The target is an acetyltransferase from Lactobacillaceae.

Target sequence: MVVELKKLDMNHSLEFWELAFSDPKAEWRNWNGPYFDNHYPTRKDWVAGRELDYLENDMRKIIYVDGEMVGSVSAYYDDGYLERWLEVGLAIYDERKWGRGIGRQALELWIDELFQRISLPHVGLTTWSGNQRMMKLADRLGLKCEGRIRKVRYWQNTYYDSVKYGVLREEWENR

Starting minibinder sequence: MNREISPEDLEELKKLLRKAKSLGKDATDKFKEVYFEQYEAGKNMKETVKALREKVKELVAEQ

Co-folded model of the target and the binder:
């Protein structure tokens, strides 16, 4: 199994939309901050310009497994214009491919790249206590649980925690 | 498949979108309308960038 990260180009833009966003009932949506009012792009939204936020973007890459497009990784600054607090995200859009080590390998490659390309001391990953799969993934990556803000995520009549993981550059390089 | 675009045209397109976003939500919506209209009309990406360049100049002038 070969996991690779590649920028999205125009020739594959609609293929990516089909994979990620074409099914409004896709299982991955139930785990990606479902307590938000998420507005995933329709095909019209995508071709009307939403795709421009994804195309050839150093902060958003597509996960390929043996040449097959399966997911994406992302990075963003939690502090906005200050650009000192880097966070990562991950989605594997087909739940039949979960639990195969793809997410762990993709995030290993992504965090490696980010530390090489961006001169910051920390990479963070925020999830929620309802997403046990992501919490276990963060643990297996060796990320430290740096904060747990209790009962701030409301979903289906239950309060969950916001859980913040992170790793320092030195910790990552010596793992 | 998807539409072909040169690296130069893609970079300009991204800059034009950033400019439209800096002008506000209404300007961004108008930018996206033109982008979609070009797609519906079967325009290639070079033609689309030209249309958006003109639209952004228009939006800037309205400020």
């Amino acid at each position: 199994m070969v996991v690779e990260l590649k920028k999205l180009d125009m020739n594959h833009s609609l293929e990516f939309w089909e994979l990620a966003f074409s099914d409004p009932k896709a299982e991955w949506r139930n785990w990606n901050g479902p307590y938000f009012d998420n507005h995933y792009p329709t095909r019209k939204d995508w071709v009307a310009g939403r795709e421009l936020d994804y195309l050839e973007n150093d902060m958003r890459k597509i996960i390929y497994v043996d040449g097959e497009m399966v997911g994406s990784v992302s990075a963003y600054y939690d502090d906005g214009y200050l650009e000192r607090w880097l966070e990562v995200g991950l989605a594997i859009y087909d739940e039949r491919k979960w639990g195969r080590g793809i997410g762990r390998q993709a995030l290993e490659l992504w965090i490696d790249e980010l530390f090489q390309r961006i001169s910051l001391p920390h990479v963070g990953l925020t999830t929620w206590s309802g997403n046990q799969r992501m919490m276990k993934l963060a643990d297996r990556l060796g990320l430290k649980c740096e904060g747990r803000i209790r009962k701030v995520r409301y979903w289906q009549n239950t309060y969950y925690d916001s859980v913040k993981y992170g790793v320092l550059r030195e910790e990552w390089e010596n793992r | 498949m998807n539409r072909e675009i040169s690296p130069e045209d893609l970079e300009e397109l991204k800059k034009l979108l950033r400019k439209a976003k800096s002008l506000g939500k209404d300007a961004t919506d108008k930018f996206k309308e033109v982008y979609f209209e070009q797609y519906e009309a079967g325009k290639n990406m070079k033609e689309t960038v030209k249309a958006l360049r003109e639209k952004v100049k228009e939006l800037v002038a309205e400020q």

All structures and binding changes here are computed predictions, not laboratory measurements.

The first mutant is L10P, in the binder's first helix, where the leucine rests against target L55 and E56. Its predicted affinity is severely compromised, and the starting design remains the baseline. No reliable bound arrangement emerges. Proline lacks the backbone NH that a helix needs, so it probably distorts this segment as well as removing the leucine's contacts.

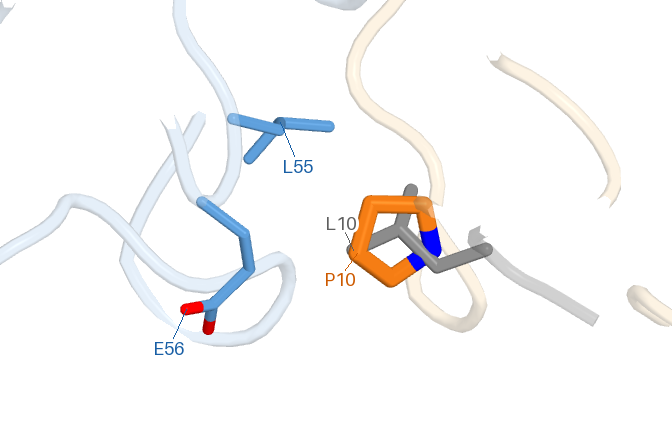
L10P overlaid on the baseline pose near target L55 and E56, with the old side chain gray, the new one orange and target residues blue. The close-ups each come from a single predicted structure, whose polar contacts are dashed; only those that persist from model to model count as bonds in the text.

N2Q/R3A changes the binder's N-terminal loop, where N2 touches target N11, and R3 lies against target M10 and forms a salt bridge with E51. Against the baseline, the pair is predicted to make a far poorer binder. The mutant cannot be placed with confidence. Loss of the salt bridge is a plausible cause, though the two edits are not separated.

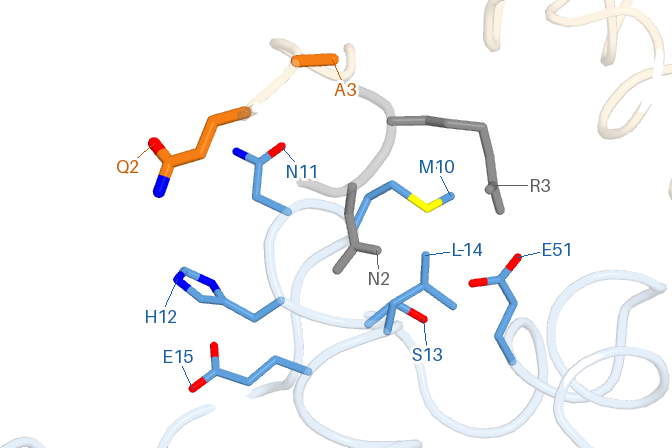
N2Q/R3A overlaid on the baseline pose, with target M10 through E15 and E51.

Consider L10Y/L13K/K14H, all in the first helix. Binder L10 touches target L55 and E56, L13 meets target L52, and K14 hydrogen-bonds to the target backbone at L55 and E56. The combination greatly hurts predicted binding and leaves no dependable pose. A charge beside the nonpolar target L52 and a shorter reach at position 14 could both contribute.

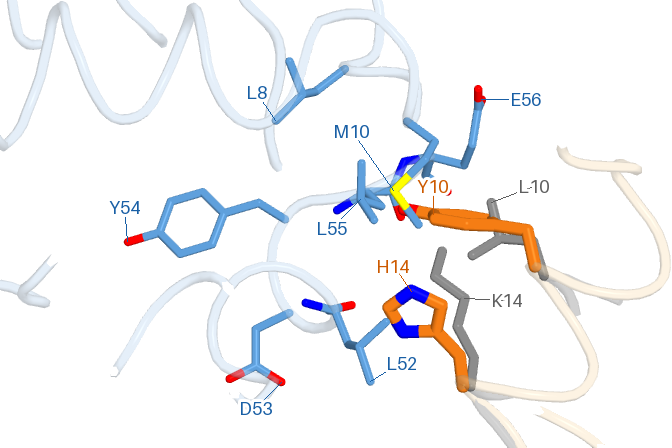
L10Y and K14H overlaid on the baseline pose, with target L8, M10 and L52 through E56.

R3Y/F36V replaces the arginine that contacts target M10 and E51, along with a second-helix phenylalanine lying across target K44, V47 and A48. Predicted affinity falls sharply, and the binder's placement becomes uncertain. Tyrosine cannot form the salt bridge and valine covers less surface than phenylalanine, so either edit may be responsible.

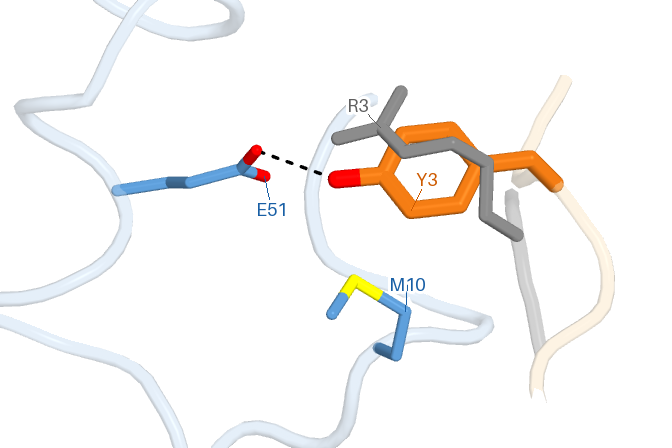
R3Y beside target M10 and E51.

L10K/K46E changes the leucine next to target L55 and E56 and a third-helix lysine with no consistent target contact. The result is predicted to be a far better binder, and it becomes the baseline. The pose shifts, with binder K10 forming a salt bridge to target D9 and touching M10. Binder R3 trades target M10 for L14 and V47, binder L17 gains target L55, and binder K14 loses its backbone hydrogen bonds. The new charge pair is a plausible source of the gain, but neither edit is tested alone.

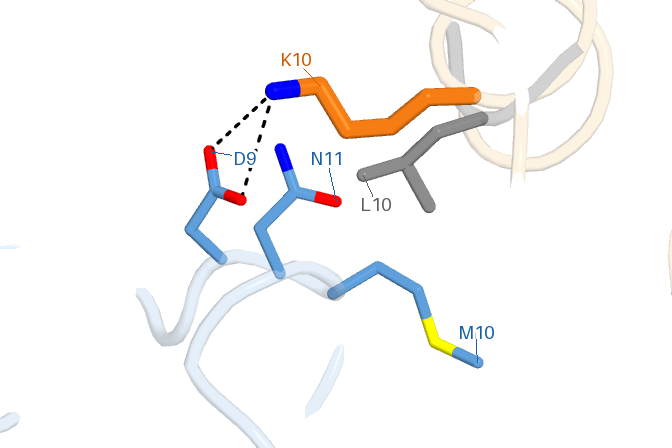
L10K near target D9, M10 and N11, with the old binder overlaid on the new pose.

Take R3N/Y35L. Binder R3 now touches target L14 and V47 while pairing with E51. Binder Y35, in the second helix, sits against target A48, G49 and L52 and also hydrogen-bonds to E51. The edits badly hurt predicted binding, and no convincing complex forms. Both of these polar links to the target glutamate are presumably lost at once.

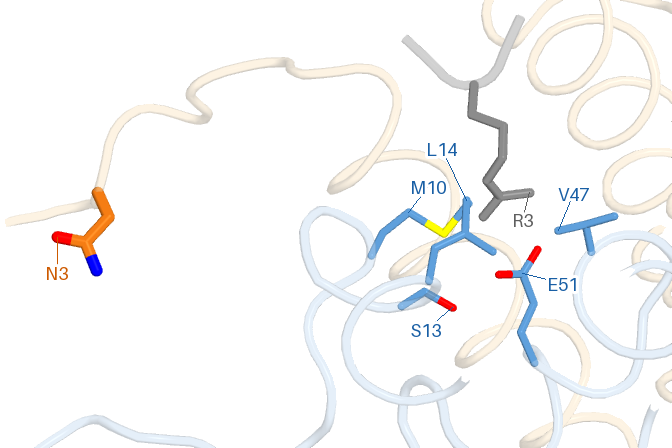
R3N overlaid on the baseline pose, with target M10, L14, V47 and E51.

Y39M replaces a second-helix tyrosine that covers target K44, V47 and A48. Modelled affinity is heavily compromised. There is no trustworthy pose to inspect, but a thin, flexible methionine may be a poor substitute for a broad ring against this target helix.

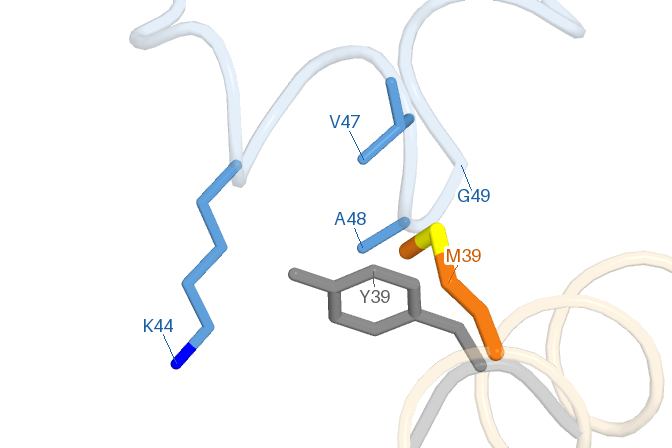
Y39M overlaid on the baseline pose, with target K44, V47, A48 and G49.

L13F enlarges a first-helix residue that, in the shifted pose, touches target M10. Against the baseline, it is predicted to give a better binder, and it is carried forward. Binder F13 reaches both target M10 and L52, while binder K21 gains a hydrogen bond to the backbone of that leucine. The larger ring likely fills the space between two hydrophobic target side chains.

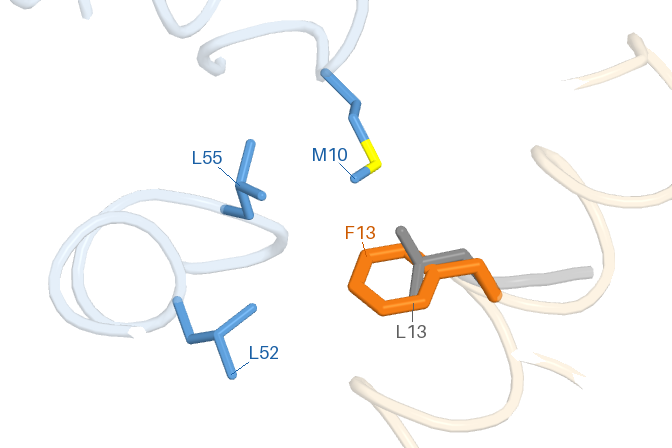
L13F with target M10, L52 and L55.

Now consider F13N/K21T/Y39W. Binder F13 spans target M10 and L52, K21 in the same helix hydrogen-bonds to the target backbone at L52, L55 and E56, and Y39 covers target K44, V47 and A48. Predicted binding suffers greatly, with no reliable placement. Asparagine gives up hydrophobic surface, threonine lacks lysine's reach and tryptophan adds bulk, any of which might matter.

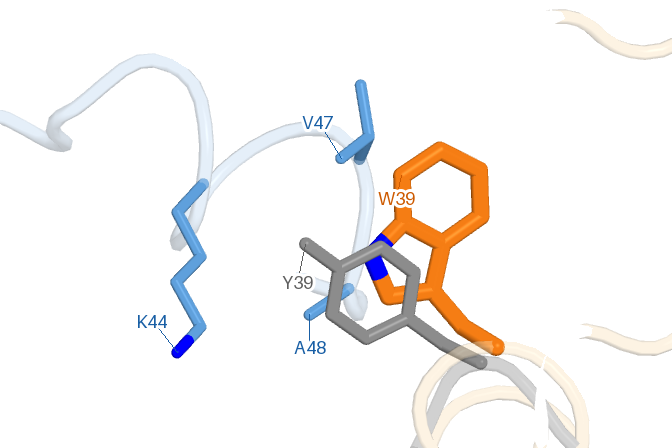
Y39W overlaid on the baseline pose, with target K44, V47 and A48.

K21R changes only that lysine, the donor to the target backbone at L52, L55 and E56. Predicted affinity improves, and the edit joins the baseline. Binder R21 keeps those hydrogen bonds and also touches target N57. Binder F13 gains target L55 and Y35 gains target E51 as packing partners, while binder L17 and R18 lose target E56 and binder M45 loses target M10. Arginine's broad set of donors probably suits the carbonyls exposed where the target helix ends.

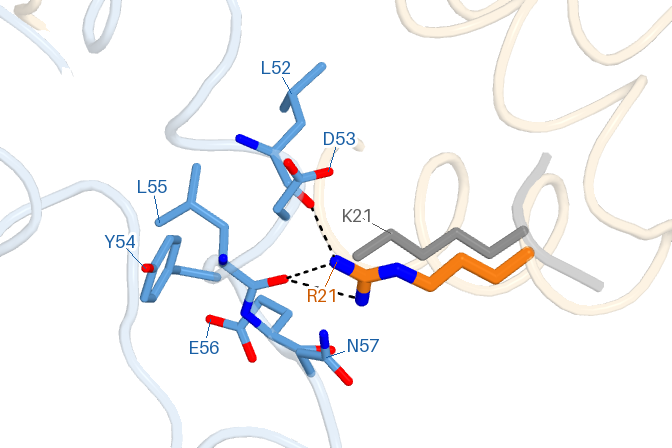
K21R with target L52 through N57.

K14Y replaces a first-helix lysine that leans on target E56. The mutant is predicted to bind about as well as the baseline and is not kept. The tyrosine retains that contact and hydrogen-bonds to target D9 and the M10 backbone. Elsewhere, binder I5 and M45 pick up target M10 and binder R18 pairs with target E56, but binder R3, F13 and Y35 each lose some packing. The gains and losses may cancel.

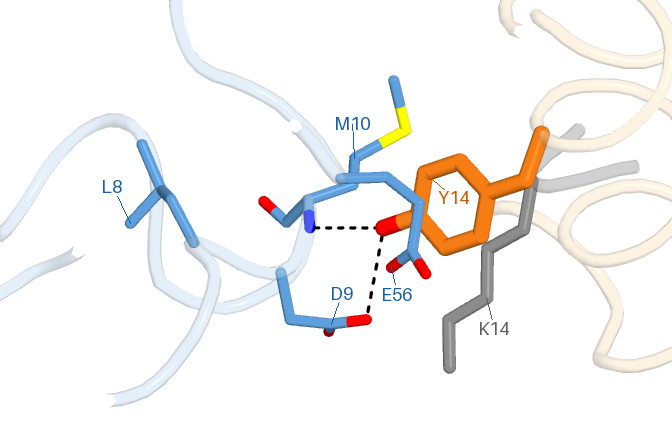
K14Y with target L8, D9, M10 and E56.

Turn to R18Y, which removes a first-helix positive charge lying close to the like charge of target K7. It makes little difference to predicted binding, so the baseline keeps arginine. The tyrosine hydrogen-bonds to target K7 and the E56 backbone and rests against E56. These contacts look favorable and do not explain the lack of gain.

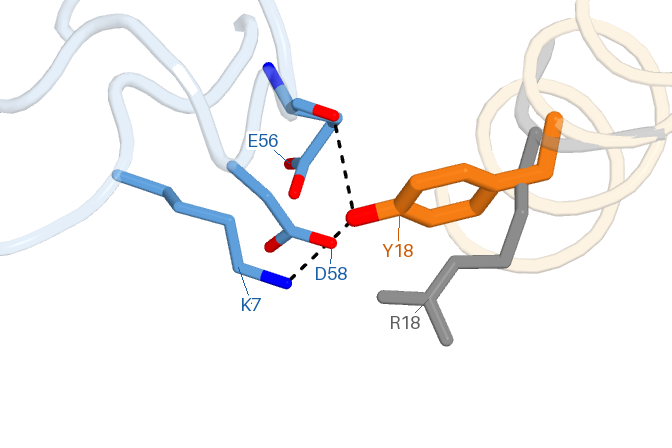
R18Y with target K7, E56 and D58.

Y39L puts a branched aliphatic side chain in place of the ring over target K44, V47 and A48. Computed affinity is severely compromised. Leucine holds only target V47, and binder R3 loses target L14. Hydrophobic character alone seems insufficient here, with the shape and spread of the side chain likely to matter.

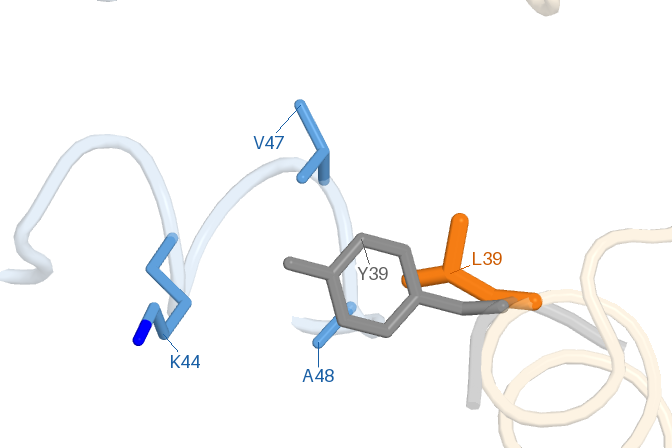
Y39L with target K44, V47 and A48.

R3W/Y35L replaces two polar partners of target E51. The arginine also touches target L14 and V47, and the tyrosine target A48, G49 and L52. Against the baseline, the mutant is expected to be a much poorer binder, and its pose is unresolved. As with R3N/Y35L, losing the links to the glutamate is a likely cause, though the shared Y35L could account for both results.

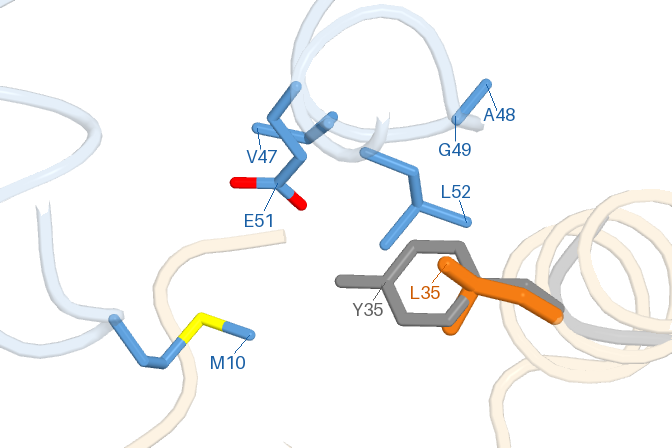
Y35L overlaid on the baseline pose, with target A48, G49, E51 and L52.

Take Y35F, which removes just the hydroxyl from the tyrosine that hydrogen-bonds to target E51 and lies against A48, G49, E51 and L52. It greatly hurts predicted binding. The ring still meets target A48, G49 and L52 but no longer engages E51, and binder Y39 slips off target K44. With most of the packing intact, the loss points to the hydroxyl's hydrogen bond.

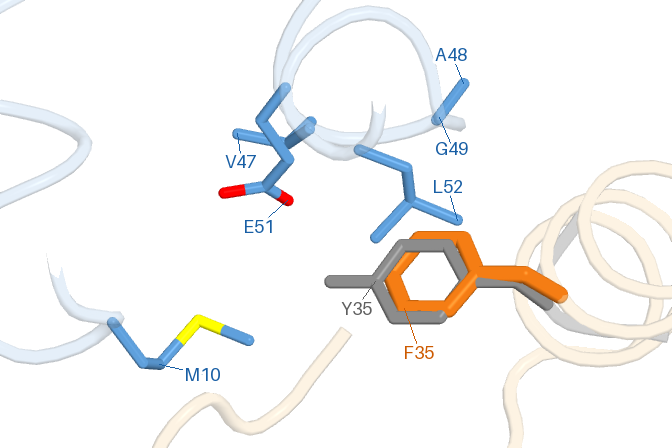
Y35F with target A48, G49, E51 and L52.

F13M/K32R/Y39D spans the first two helices. Binder F13 touches target M10, L52 and L55, K32 lies along target L52 and forms a salt bridge with D53, and Y39 covers target K44, V47 and A48. Predicted affinity drops steeply, and no credible pose remains. Aspartate seems ill suited to the nonpolar target V47 and A48, but its effect cannot be separated from those of the milder edits.

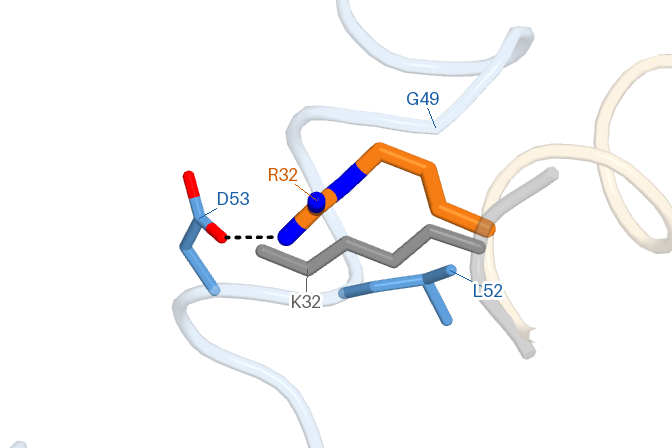
K32R with target G49, L52 and D53.

Y39V places a small, branched residue where the tyrosine meets target K44, V47 and A48. It is predicted to leave the design a poorer binder than the baseline. Valine keeps target V47 and A48, probably with less surface buried than under the ring. Retaining A48 may be why it costs less than leucine does.

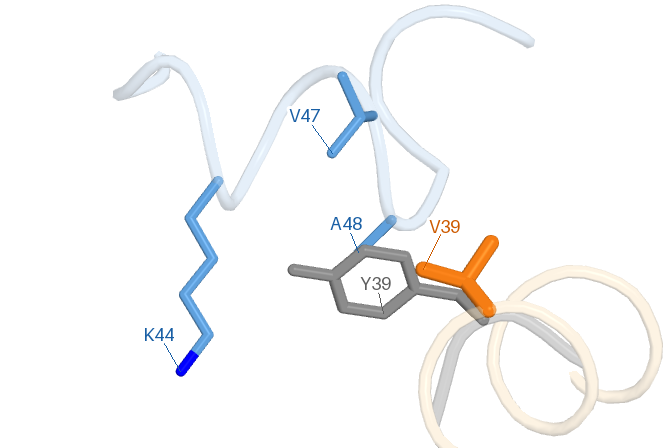
Y39V with target K44, V47 and A48.

Consider I5M/K14Y/F36K. Binder I5, in the N-terminal loop, only grazes target M10 and N11, while K14 touches target E56 and F36 touches target A48. Together the edits help predicted binding, and all three enter the baseline. Binder M5 settles against target M10, Y14 again hydrogen-bonds to target D9 and the M10 backbone while touching E56, and K36 keeps target A48. Binder L17 gains target L52, R18 pairs with target E56, and Y39 loses target K44. Since K14Y alone changes little, the gain probably needs I5M, F36K or both, perhaps acting with the tyrosine.

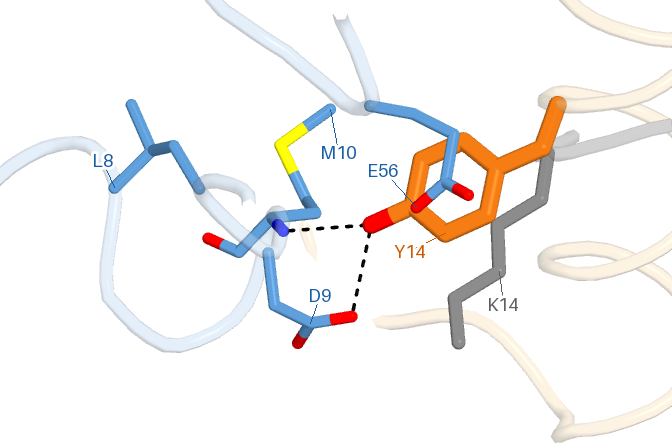
K14Y beside target L8, D9, M10 and E56.

K10L/L17G changes the first-helix lysine paired with target D9 and the leucine resting on target L52 and L55. Predicted affinity is severely compromised, and the baseline stands. The mutant has no dependable bound position. Leucine cannot keep the salt bridge, and glycine both removes a hydrophobic contact and tends to loosen a helix, so both edits may contribute.

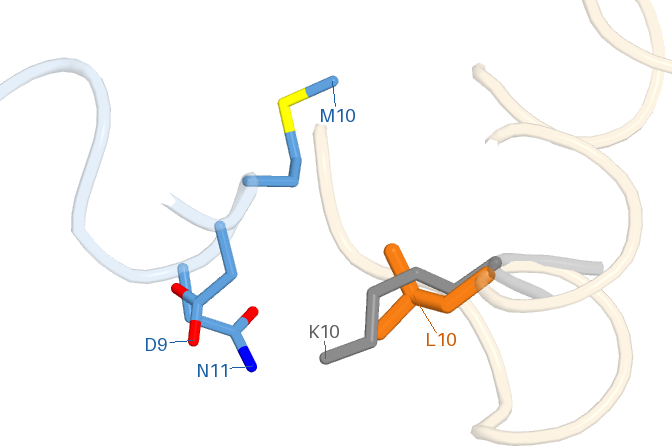
K10L with target D9, M10 and N11.

The best design overall carries I5M/L10K/L13F/K14Y/K21R/F36K/K46E. It has a confidently modelled interface and is predicted to bind far better than the starting design.

Final sequence: MNREMSPEDKEEFYKLLRKARSLGKDATDKFKEVYKEQYEAGKNMEETVKALREKVKELVAEQ

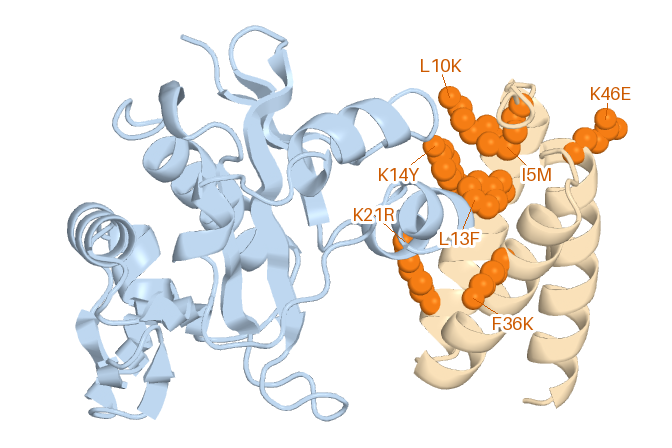
The whole final complex, with the target pale blue, the binder pale orange and side chains that differ from the start as orange spheres.

The predictions favor a binder that covers target M10, L52 and L55 with hydrophobic side chains and sets polar partners around them. Single edits give the firmest guidance, at four binder positions. Phenylalanine is preferred to leucine at 13, within that hydrophobic patch, and arginine to lysine at 21, facing the target backbone at L52, L55 and E56. Position 35 needs tyrosine's hydroxyl for target E51, and position 39 does best with tyrosine over target V47 and A48.

Combined edits give softer support to binder R3 paired with target E51, K10 paired with target D9, and L17 against target L52 and L55. Binder M5, Y14 and K36 are favored as a set, while tyrosine alone at 14 or 18 adds hydrogen bonds without a predicted gain. The predictions argue against proline at 10, phenylalanine at 35 and methionine, leucine or valine at 39. Less directly, they also disfavor polar residues at 13, glycine at 17 and giving up the salt bridges to target D9 and E51.